Target: adenylate kinase from a bacterium; the sequence may be only one domain of it.

Target sequence: MIILLGAPGSGKGTQTDKLAKKLQINTVCMGDIVRNHITLGTILGTKMKSFLDRGDLVPDEIINEMFAENKPDLKKPFGAILDGFPRTIDQAKFLSSLYSDSNINIQVISLEVNDDILIQRLLDRNRSDDSIDIIKNRLITYKREIDPLLTYYQENLSIINGDSSVDDVFNRIYSALKNNT

Starting binder, the first template: QPKITEKTFEQFFSLVDDDDIADEHRSEFIEALKKLAKEKGLDPKDITFSEVWDYAKENGDFKLLKQ

A model of the two together, with the target as the first chain:
């Protein structure tokens, strides 16, 4: 199983798509799962909206249950690519518990891009309402959330420099995955 | 005290934003909030997440809803 991490503007989505095609495996995208639950008005989507409407953070239990409904199988090499889950230690422990009866091999790829490059990419892609301060706060929030997760996965973590071309970054990711197989 | 807090806004959009789609979803949501507040003569602080979402569904223009 491959967990792909990256800040906003890191190119994570592009690398996820390329990697899924190369390995012929599925991607589990947490953002799509959340949007579908809310749009369809499911029980989980309605629960999530009730927390947001009160100004309360959505508990990890709801997010974990949404993921579990889309739990990938391990039949293919690497299993699947996870995008947007886990994001917290509680979610990471839940992921381990879902596969406790399996010999799961988890590899974590963190795309690291210089902050100045991330800021410029985000300004270029969304010129209407973004300010540098809003973008900087998103990057600070991401780093704060991800640091404990990187420590949690440190034995299975590959840190990949994402400052290069799409193809160079892909080759680095793919080489890291092959070396850890 | 706003019904949509900075923390809940950040949590939600961190879950649903695609890395390769810029901050259009955040901007669309904020614009829908302002538009809804103006139409109803309400303070934006009194508008809930669900009210903005339902407004966006009725107007059909949100890229967030099309993903």
């Amino acid at each position: 199983m491959i967990i792909l991490l990256g800040a906003p503007g890191s190119g994570k989505g592009t690398q996820t798509d390329k990697l899924a095609k190369k390995l012929q495996i599925n991607t589990v995208c947490m953002g799509d799962i959340v949007r579908n639950h809310i749009t369809l008005g499911t029980i989980l989507g309605t629960k999530m909206k009730s927390f947001l409407d009160r100004g309360d953070l959505v508990p990890d239990e709801i997010i974990n249950e949404m993921f579990a409904e889309n739990k990938p199988d391990l039949k293919k090499p690497f299993g699947a690519i996870l995008d947007g889950f886990p994001r917290t230690i509680d979610q990471a422990k839940f992921l381990s518990s879902l596969y406790s009866d399996s010999n799961i091999n988890i590899q974590v790829i963190s795309l690291e891009v210089n902050d100045d490059i991330l800021i410029q990419r985000l300004l270029d892609r969304n010129r209407s309402d973004d300010s540098i301060d809003i973008i900087k706060n998103r990057l600070i929030t991401y780093k704060r959330e991800i640091d404990p997760l990187l420590t949690y996965y440190q034995e299975n973590l590959s840190i990949i420099n994402g400052d290069s071309s799409v193809d160079d970054v892909f080759n680095r990711i793919y080489s890291a995955l092959k070396n850890n197989t | 005290q706003p019904k949509i807090t900075e923390k809940t806004f950040e949590q939600f959009f961190s879950l649903v934003d695609d890395d390769d789609i810029a901050d259009e979803h955040r901007s669309e949501f904020i614009e829908a909030l302002k538009k809804l507040a103006k139409e109803k003569g309400l303070d934006p602080k009194d508008i809930t997440f669900s009210e903005v979402w339902d407004y966006a569904k009725e107007n059909g223009d949100f890229k967030l809803l099309k993903q």

Every structure and every outcome on this page is computed; nothing here has been measured.

## K3R + E10P + D23L

Three binder positions change. K3, in the leading loop, sits lightly against the target's L52, D53, R54 and G55. E10, on helix 1, only grazes R138. D23, on helix 2, packs against N126 and R138 and forms a salt bridge with R138, though it also lies near the like-charged D130.

Flag on this variant: possible affinity loss, so the template stays. R3 and P10 keep no steady contact. L23 packs on L122, N126, I134 and I135, trading charge pairing for greasy contact. Losing the salt bridge may cost more than the new packing returns, but the three changes can't be separated.

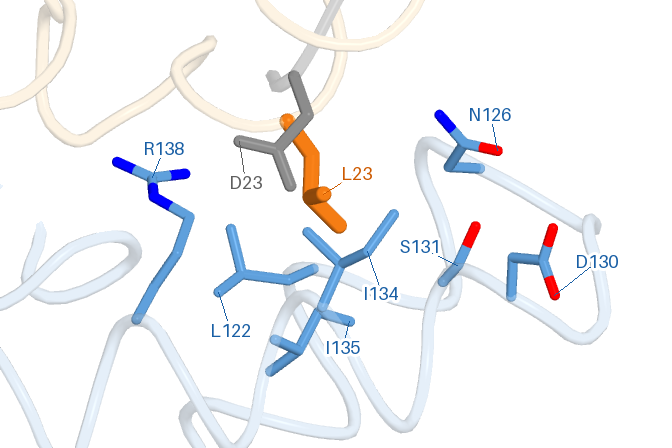
Close-up of D23L, with the old side chain in gray, the new one in orange and target residues including L122, N126, I134, I135 and R138 in blue. Dashes in these pictures mark polar contacts in a single prediction; the text counts only contacts that most of the models share.

## S14L + R26L + S50Q

S14, on helix 1, lies loosely near the target's R87. R26, on helix 2, packs on R138 despite their matching positive charges. S50, on helix 3, is better anchored: both its backbone and its side chain hydrogen-bond to D53.

This binder is predicted to underperform the template by a wide margin, and the template stays. The model can't place the variant with confidence, so its new contacts can't be read and no reason can be assigned to any one change.

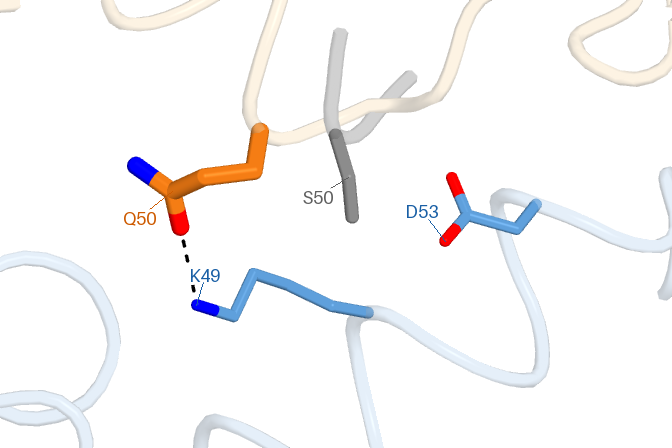
Close-up of S50Q beside the target's K49 and D53.

## D19P + D23S

D19 sits in the loop after helix 1. Its side chain hydrogen-bonds to the backbone of K12 and G13 and packs on K12, while its own backbone bonds to R125. D23 holds its salt bridge with R138.

In simulations of the complex, this variant is expected to bind about as favorably as the template, which is kept. P19 makes a backbone-to-backbone hydrogen bond with G9, and S23 hydrogen-bonds to D130. These new polar contacts perhaps offset the lost ones.

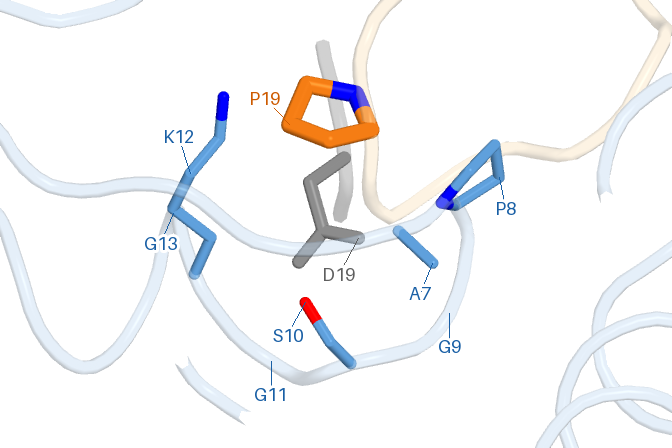
Close-up of D19P near the target's P8, G9, K12 and G13.

## T8A + I21N + E24K

T8, on helix 1, packs on G55, D56 and L57 of the target. I21, in the loop before helix 2, brushes R125, and E24, on helix 2, brushes N126.

Flag on this variant: possible affinity gain, and it becomes the new template. On paper it loses contacts. A8 touches only G55, N21 and K24 touch nothing steadily, and D20 gives up a salt bridge with R125. In return, T5 now packs on G55 and its side chain hydrogen-bonds to that residue's backbone. The smaller A8 may leave room for this, but the contacts don't fully explain the gain.

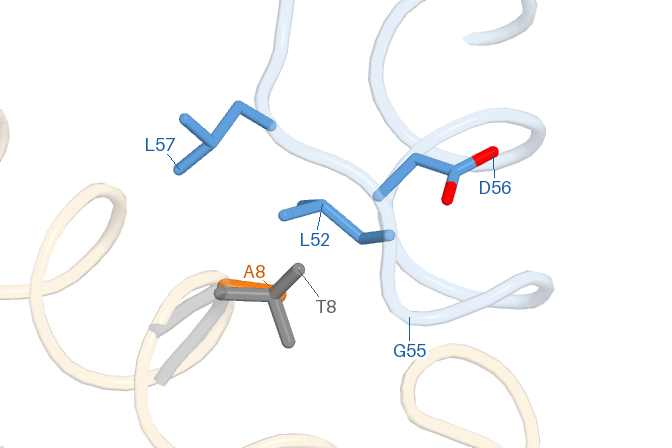
Close-up of T8A against the target's G55, D56 and L57.

## A8N + V16Q

A8 packs on G55. V16, further along helix 1, packs on the target's V34 and R35, and its backbone hydrogen-bonds to R35.

This binder is predicted to underperform the template, which stays. The new residues aren't idle: N8 packs on L52 and G55 and hydrogen-bonds to the backbone of L52 and D56, while Q16 packs on G31 and R35 and bonds to R35. What goes missing is V16's contact with V34. A polar side chain probably suits that greasy neighbor less well, though N8 may share the blame.

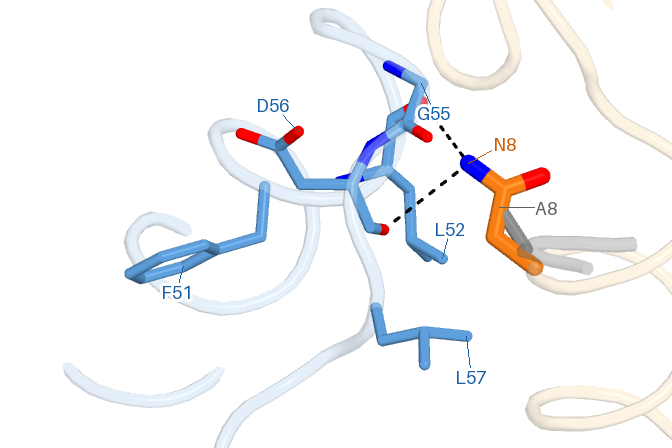
Close-up of A8N near the target's L52, G55, D56 and L57.

## V16F + L65I

V16 again starts out packed on V34 and R35. L65, in the tail loop, has no steady contact with the target.

In simulations of the complex, this variant is expected to bind more favorably than the template, and it takes over as the template. F16 packs on G31, V34 and R35, and I65 still touches nothing. The larger aromatic ring likely covers more of the surface around V34. Nearby, S14 gains a hydrogen bond to R87, and D18 a salt bridge with K12.

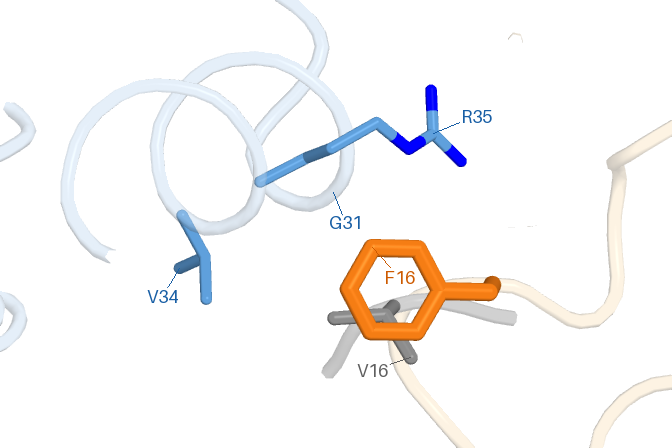
Close-up of V16F against the target's G31, V34 and R35.

## E10K + D18P + L64I

E10 grazes R138. D18, in the loop after helix 1, packs on K12 and G13 and pairs its charge with K12, although D83 is a like-charged neighbor. L64, in the tail, has a backbone hydrogen bond to R35.

Flag on this variant: possible affinity loss, so the template is unchanged. The binder shifts on the target. P18 packs on P8 and K12 but can't form a salt bridge, K10 touches nothing steadily, and I64 keeps its backbone bond. D17 picks up the pairing with K12, so the lost charge at 18 is at best part of the reason.

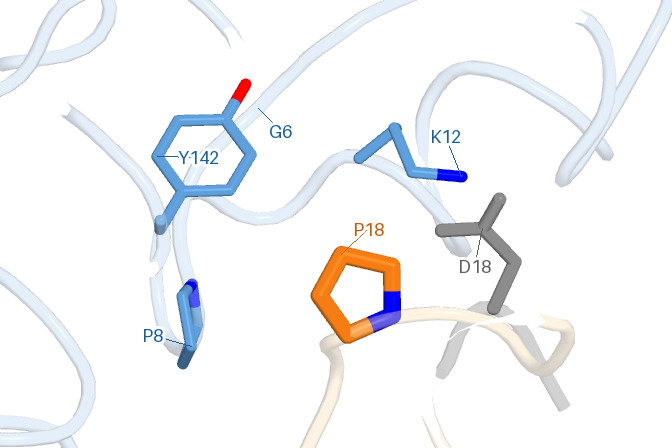
Close-up of D18P, the old binder laid onto the new pose, near the target's P8 and K12.

## A8Y + F16P + K57Y

A8 packs on G55, F16 on G31, V34 and R35, and K57, on helix 3, lies close to T39.

This binder is predicted to fall far short of the template, which stays. The pose shifts, Y8 finds no steady contact, and T5 loses its hold on G55. P16 does touch M30, V34, I63 and G84, and Y57 packs on T39. Proline tends to disrupt a helix, and position 16 lies within one, which may outweigh those contacts.

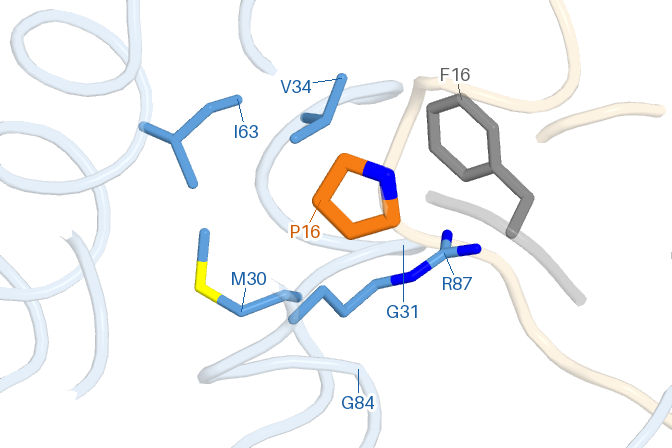
Close-up of F16P, the old binder laid onto the new pose, near the target's M30, V34, I63 and G84.

## A8Y + E10D + D23H

A8 packs on G55 and E10 grazes R138. In this template D23 packs on R125 and forms a salt bridge with it.

In simulations of the complex, this variant is expected to bind much less favorably than the template, which stays. Y8 does reach G55, packing there and hydrogen-bonding to its backbone, but K3 and T5 both lose their bonds to the same residue. D10 still only grazes R138, and H23 packs on L122 without the salt bridge. A bulky ring at position 8 may crowd out its neighbors.

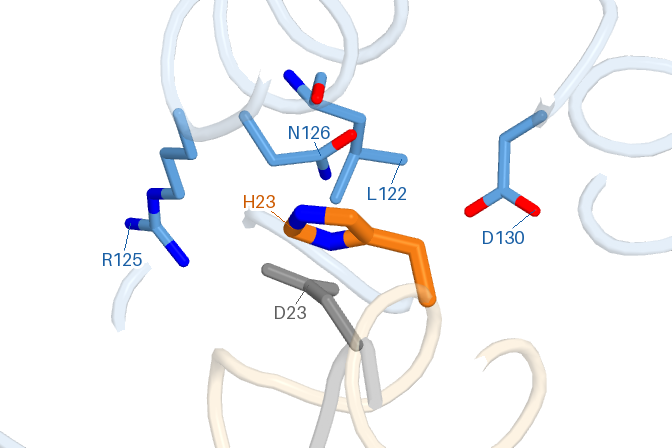
Close-up of D23H near the target's L122, R125, N126 and D130.

## D23H + F49A

D23 again begins in its salt bridge with R125. F49, at the start of helix 3, packs on L52, and its backbone hydrogen-bonds to D53.

Flag on this variant: possible large affinity loss, and the template stays. H23 packs on N126 and D130 and hydrogen-bonds to R138. A49 keeps the same listed partners as F49, but its much smaller side chain probably buries less greasy surface. The pose also shifts, and S14 and D18 lose their polar contacts with R87 and K12.

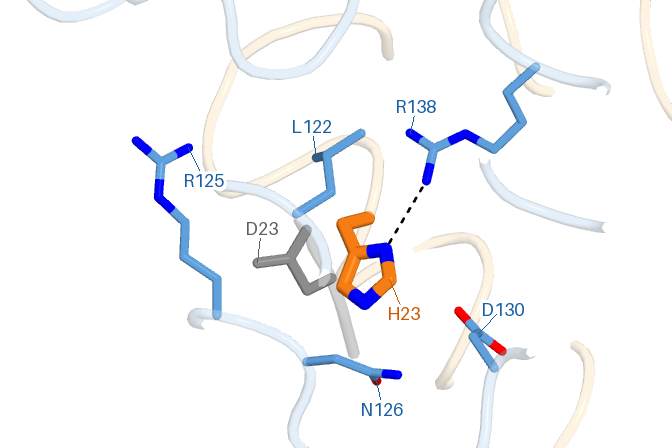
Close-up of D23H near the target's R125, N126, D130 and R138.

## A8K + R26K

A8 packs on G55. R26 packs on R138 in spite of the like charges.

This binder is predicted to underperform the template by a wide margin, so the template holds. Neither lysine makes a steady contact, the pose shifts, and K3 and T5 both let go of G55. As with tyrosine, a long side chain at position 8 may not fit against G55, though R26K could contribute.

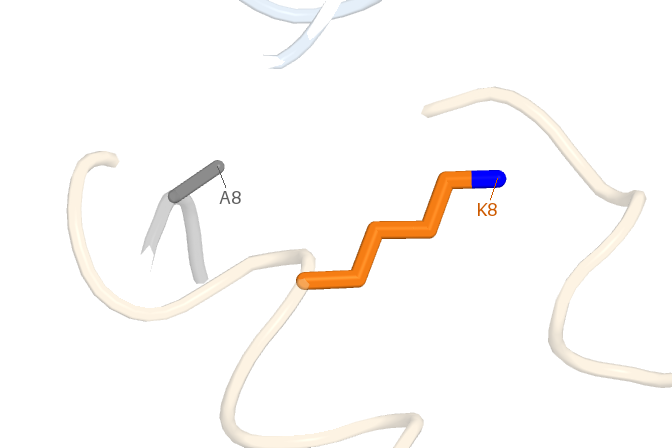
Close-up of A8K, the old binder laid onto the new pose, with no target residue close enough to be drawn.

## T5A + F16V + D19S

T5, in the leading loop, packs on G55 and hydrogen-bonds to its backbone. F16 packs on G31, V34 and R35. D19 now forms a salt bridge with R35, close to the like-charged D32.

In simulations of the complex, this variant is expected to bind far less favorably than the template, which stays. A5 only grazes G55. V16, the original residue, packs on V34 and R35 but not G31. S19 packs on K12 and hydrogen-bonds to the backbone of G9, K12 and G13, yet it has no charge to offer R35. Each change gives something up, and the trial can't rank them.

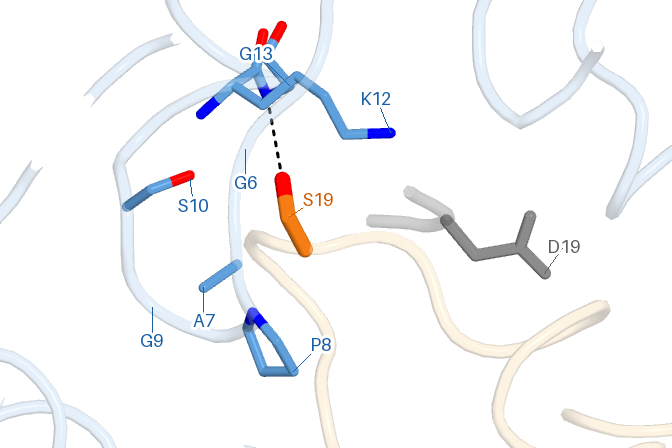
Close-up of D19S, the old binder laid onto the new pose, near the target's G9, K12 and G13.

## K3Y + K7S + L64Q

K3 has a backbone-to-backbone hydrogen bond with G55. K7, on helix 1, packs on L57, and L64 has its backbone bond to R35.

Flag on this variant: possible large affinity loss, leaving the template in place. None of the three new residues keeps a steady contact. The pose shifts, and T5 loses G55 as well. Serine is probably too short to replace lysine's long chain against L57.

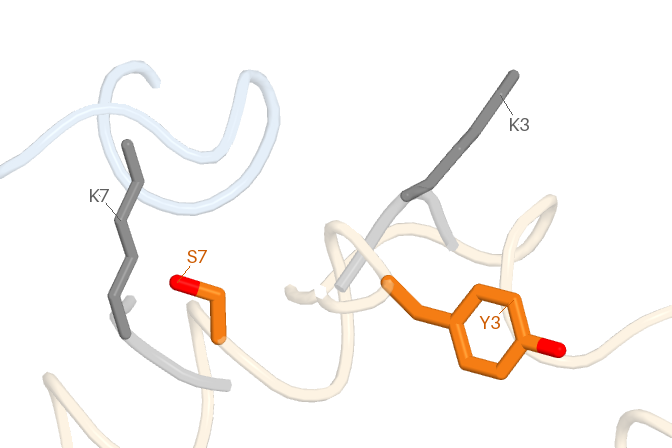
Close-up of K3Y and K7S, the old binder laid onto the new pose, with no target residue close enough to be drawn.

## F16M + D18E + R26G

F16 packs on G31, V34 and R35, D18 pairs with K12, and R26 packs on R138.

This binder is predicted to underperform the template, which stays. M16 keeps V34 and R35 but loses G31. E18 leaves K12 for C29 and G31, ending up near D32, where like charges should repel. G26 merely grazes I134 and R138. The same charge on a longer side chain is evidently not interchangeable here, at least in this combination.

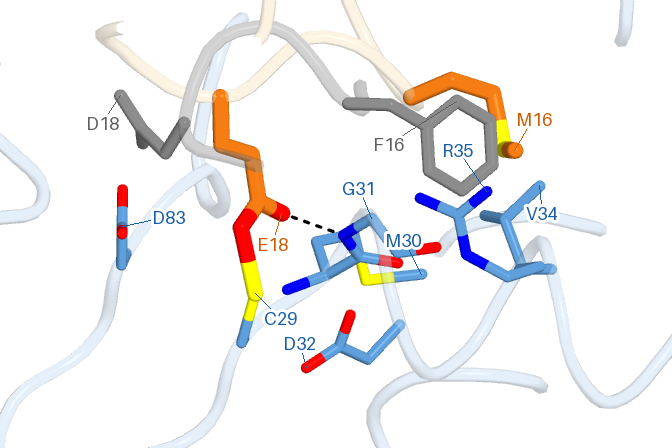
Close-up of F16M and D18E near the target's C29, G31, D32, V34 and R35.

## S14D + W53M

S14 hydrogen-bonds to R87, and W53, on helix 3, packs on I38.

In simulations of the complex, this variant is expected to bind less favorably than the template, which therefore stands. D14 loses R87 and sits near E145, a likely repulsion. M53 only grazes I38, and F12 loses its packing there too.

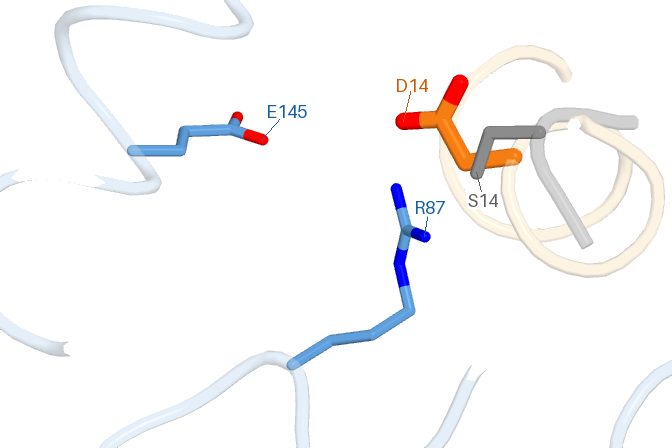
Close-up of S14D near the target's R87 and E145.

## What this target wants from a binder

The best design overall is the last template, which carries T8A + V16F + I21N + E24K + L65I.

Final binder: QPKITEKAFEQFFSLFDDDDNADKHRSEFIEALKKLAKEKGLDPKDITFSEVWDYAKENGDFKLIKQ

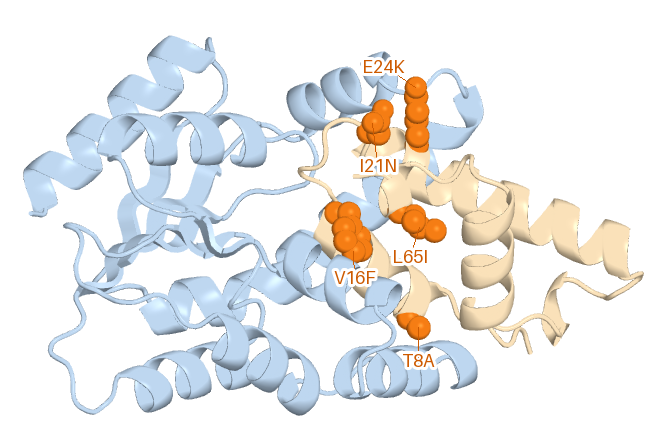
The whole final complex, target in pale blue and binder in pale orange, with the side chains that differ from the start as orange spheres.

The predictions favor a greasy helix 1 face, with F12 and F16 lying against I38, L52 and V34. Position 16 seems to want a large aromatic: valine, glutamine, methionine and proline all appear only in lower-ranked designs. W53 and F49 extend this greasy contact from helix 3.

Position 8 looks best small. Asparagine, tyrosine and lysine all coincide with losses, while alanine goes with T5 holding G55.

Around the greasy core, the target offers positive charges at K12, R35, R125 and R138, which suit acids at D17, D18, D19 and D23. Not every acid is essential, since D19P + D23S together come out about even in the starting design. Position 14 favors a small polar residue facing R87.

Best avoided are proline within helix 1, bulk at position 8, and acids placed near D32 or E145. Because every variant combines changes, these remain leanings rather than rules.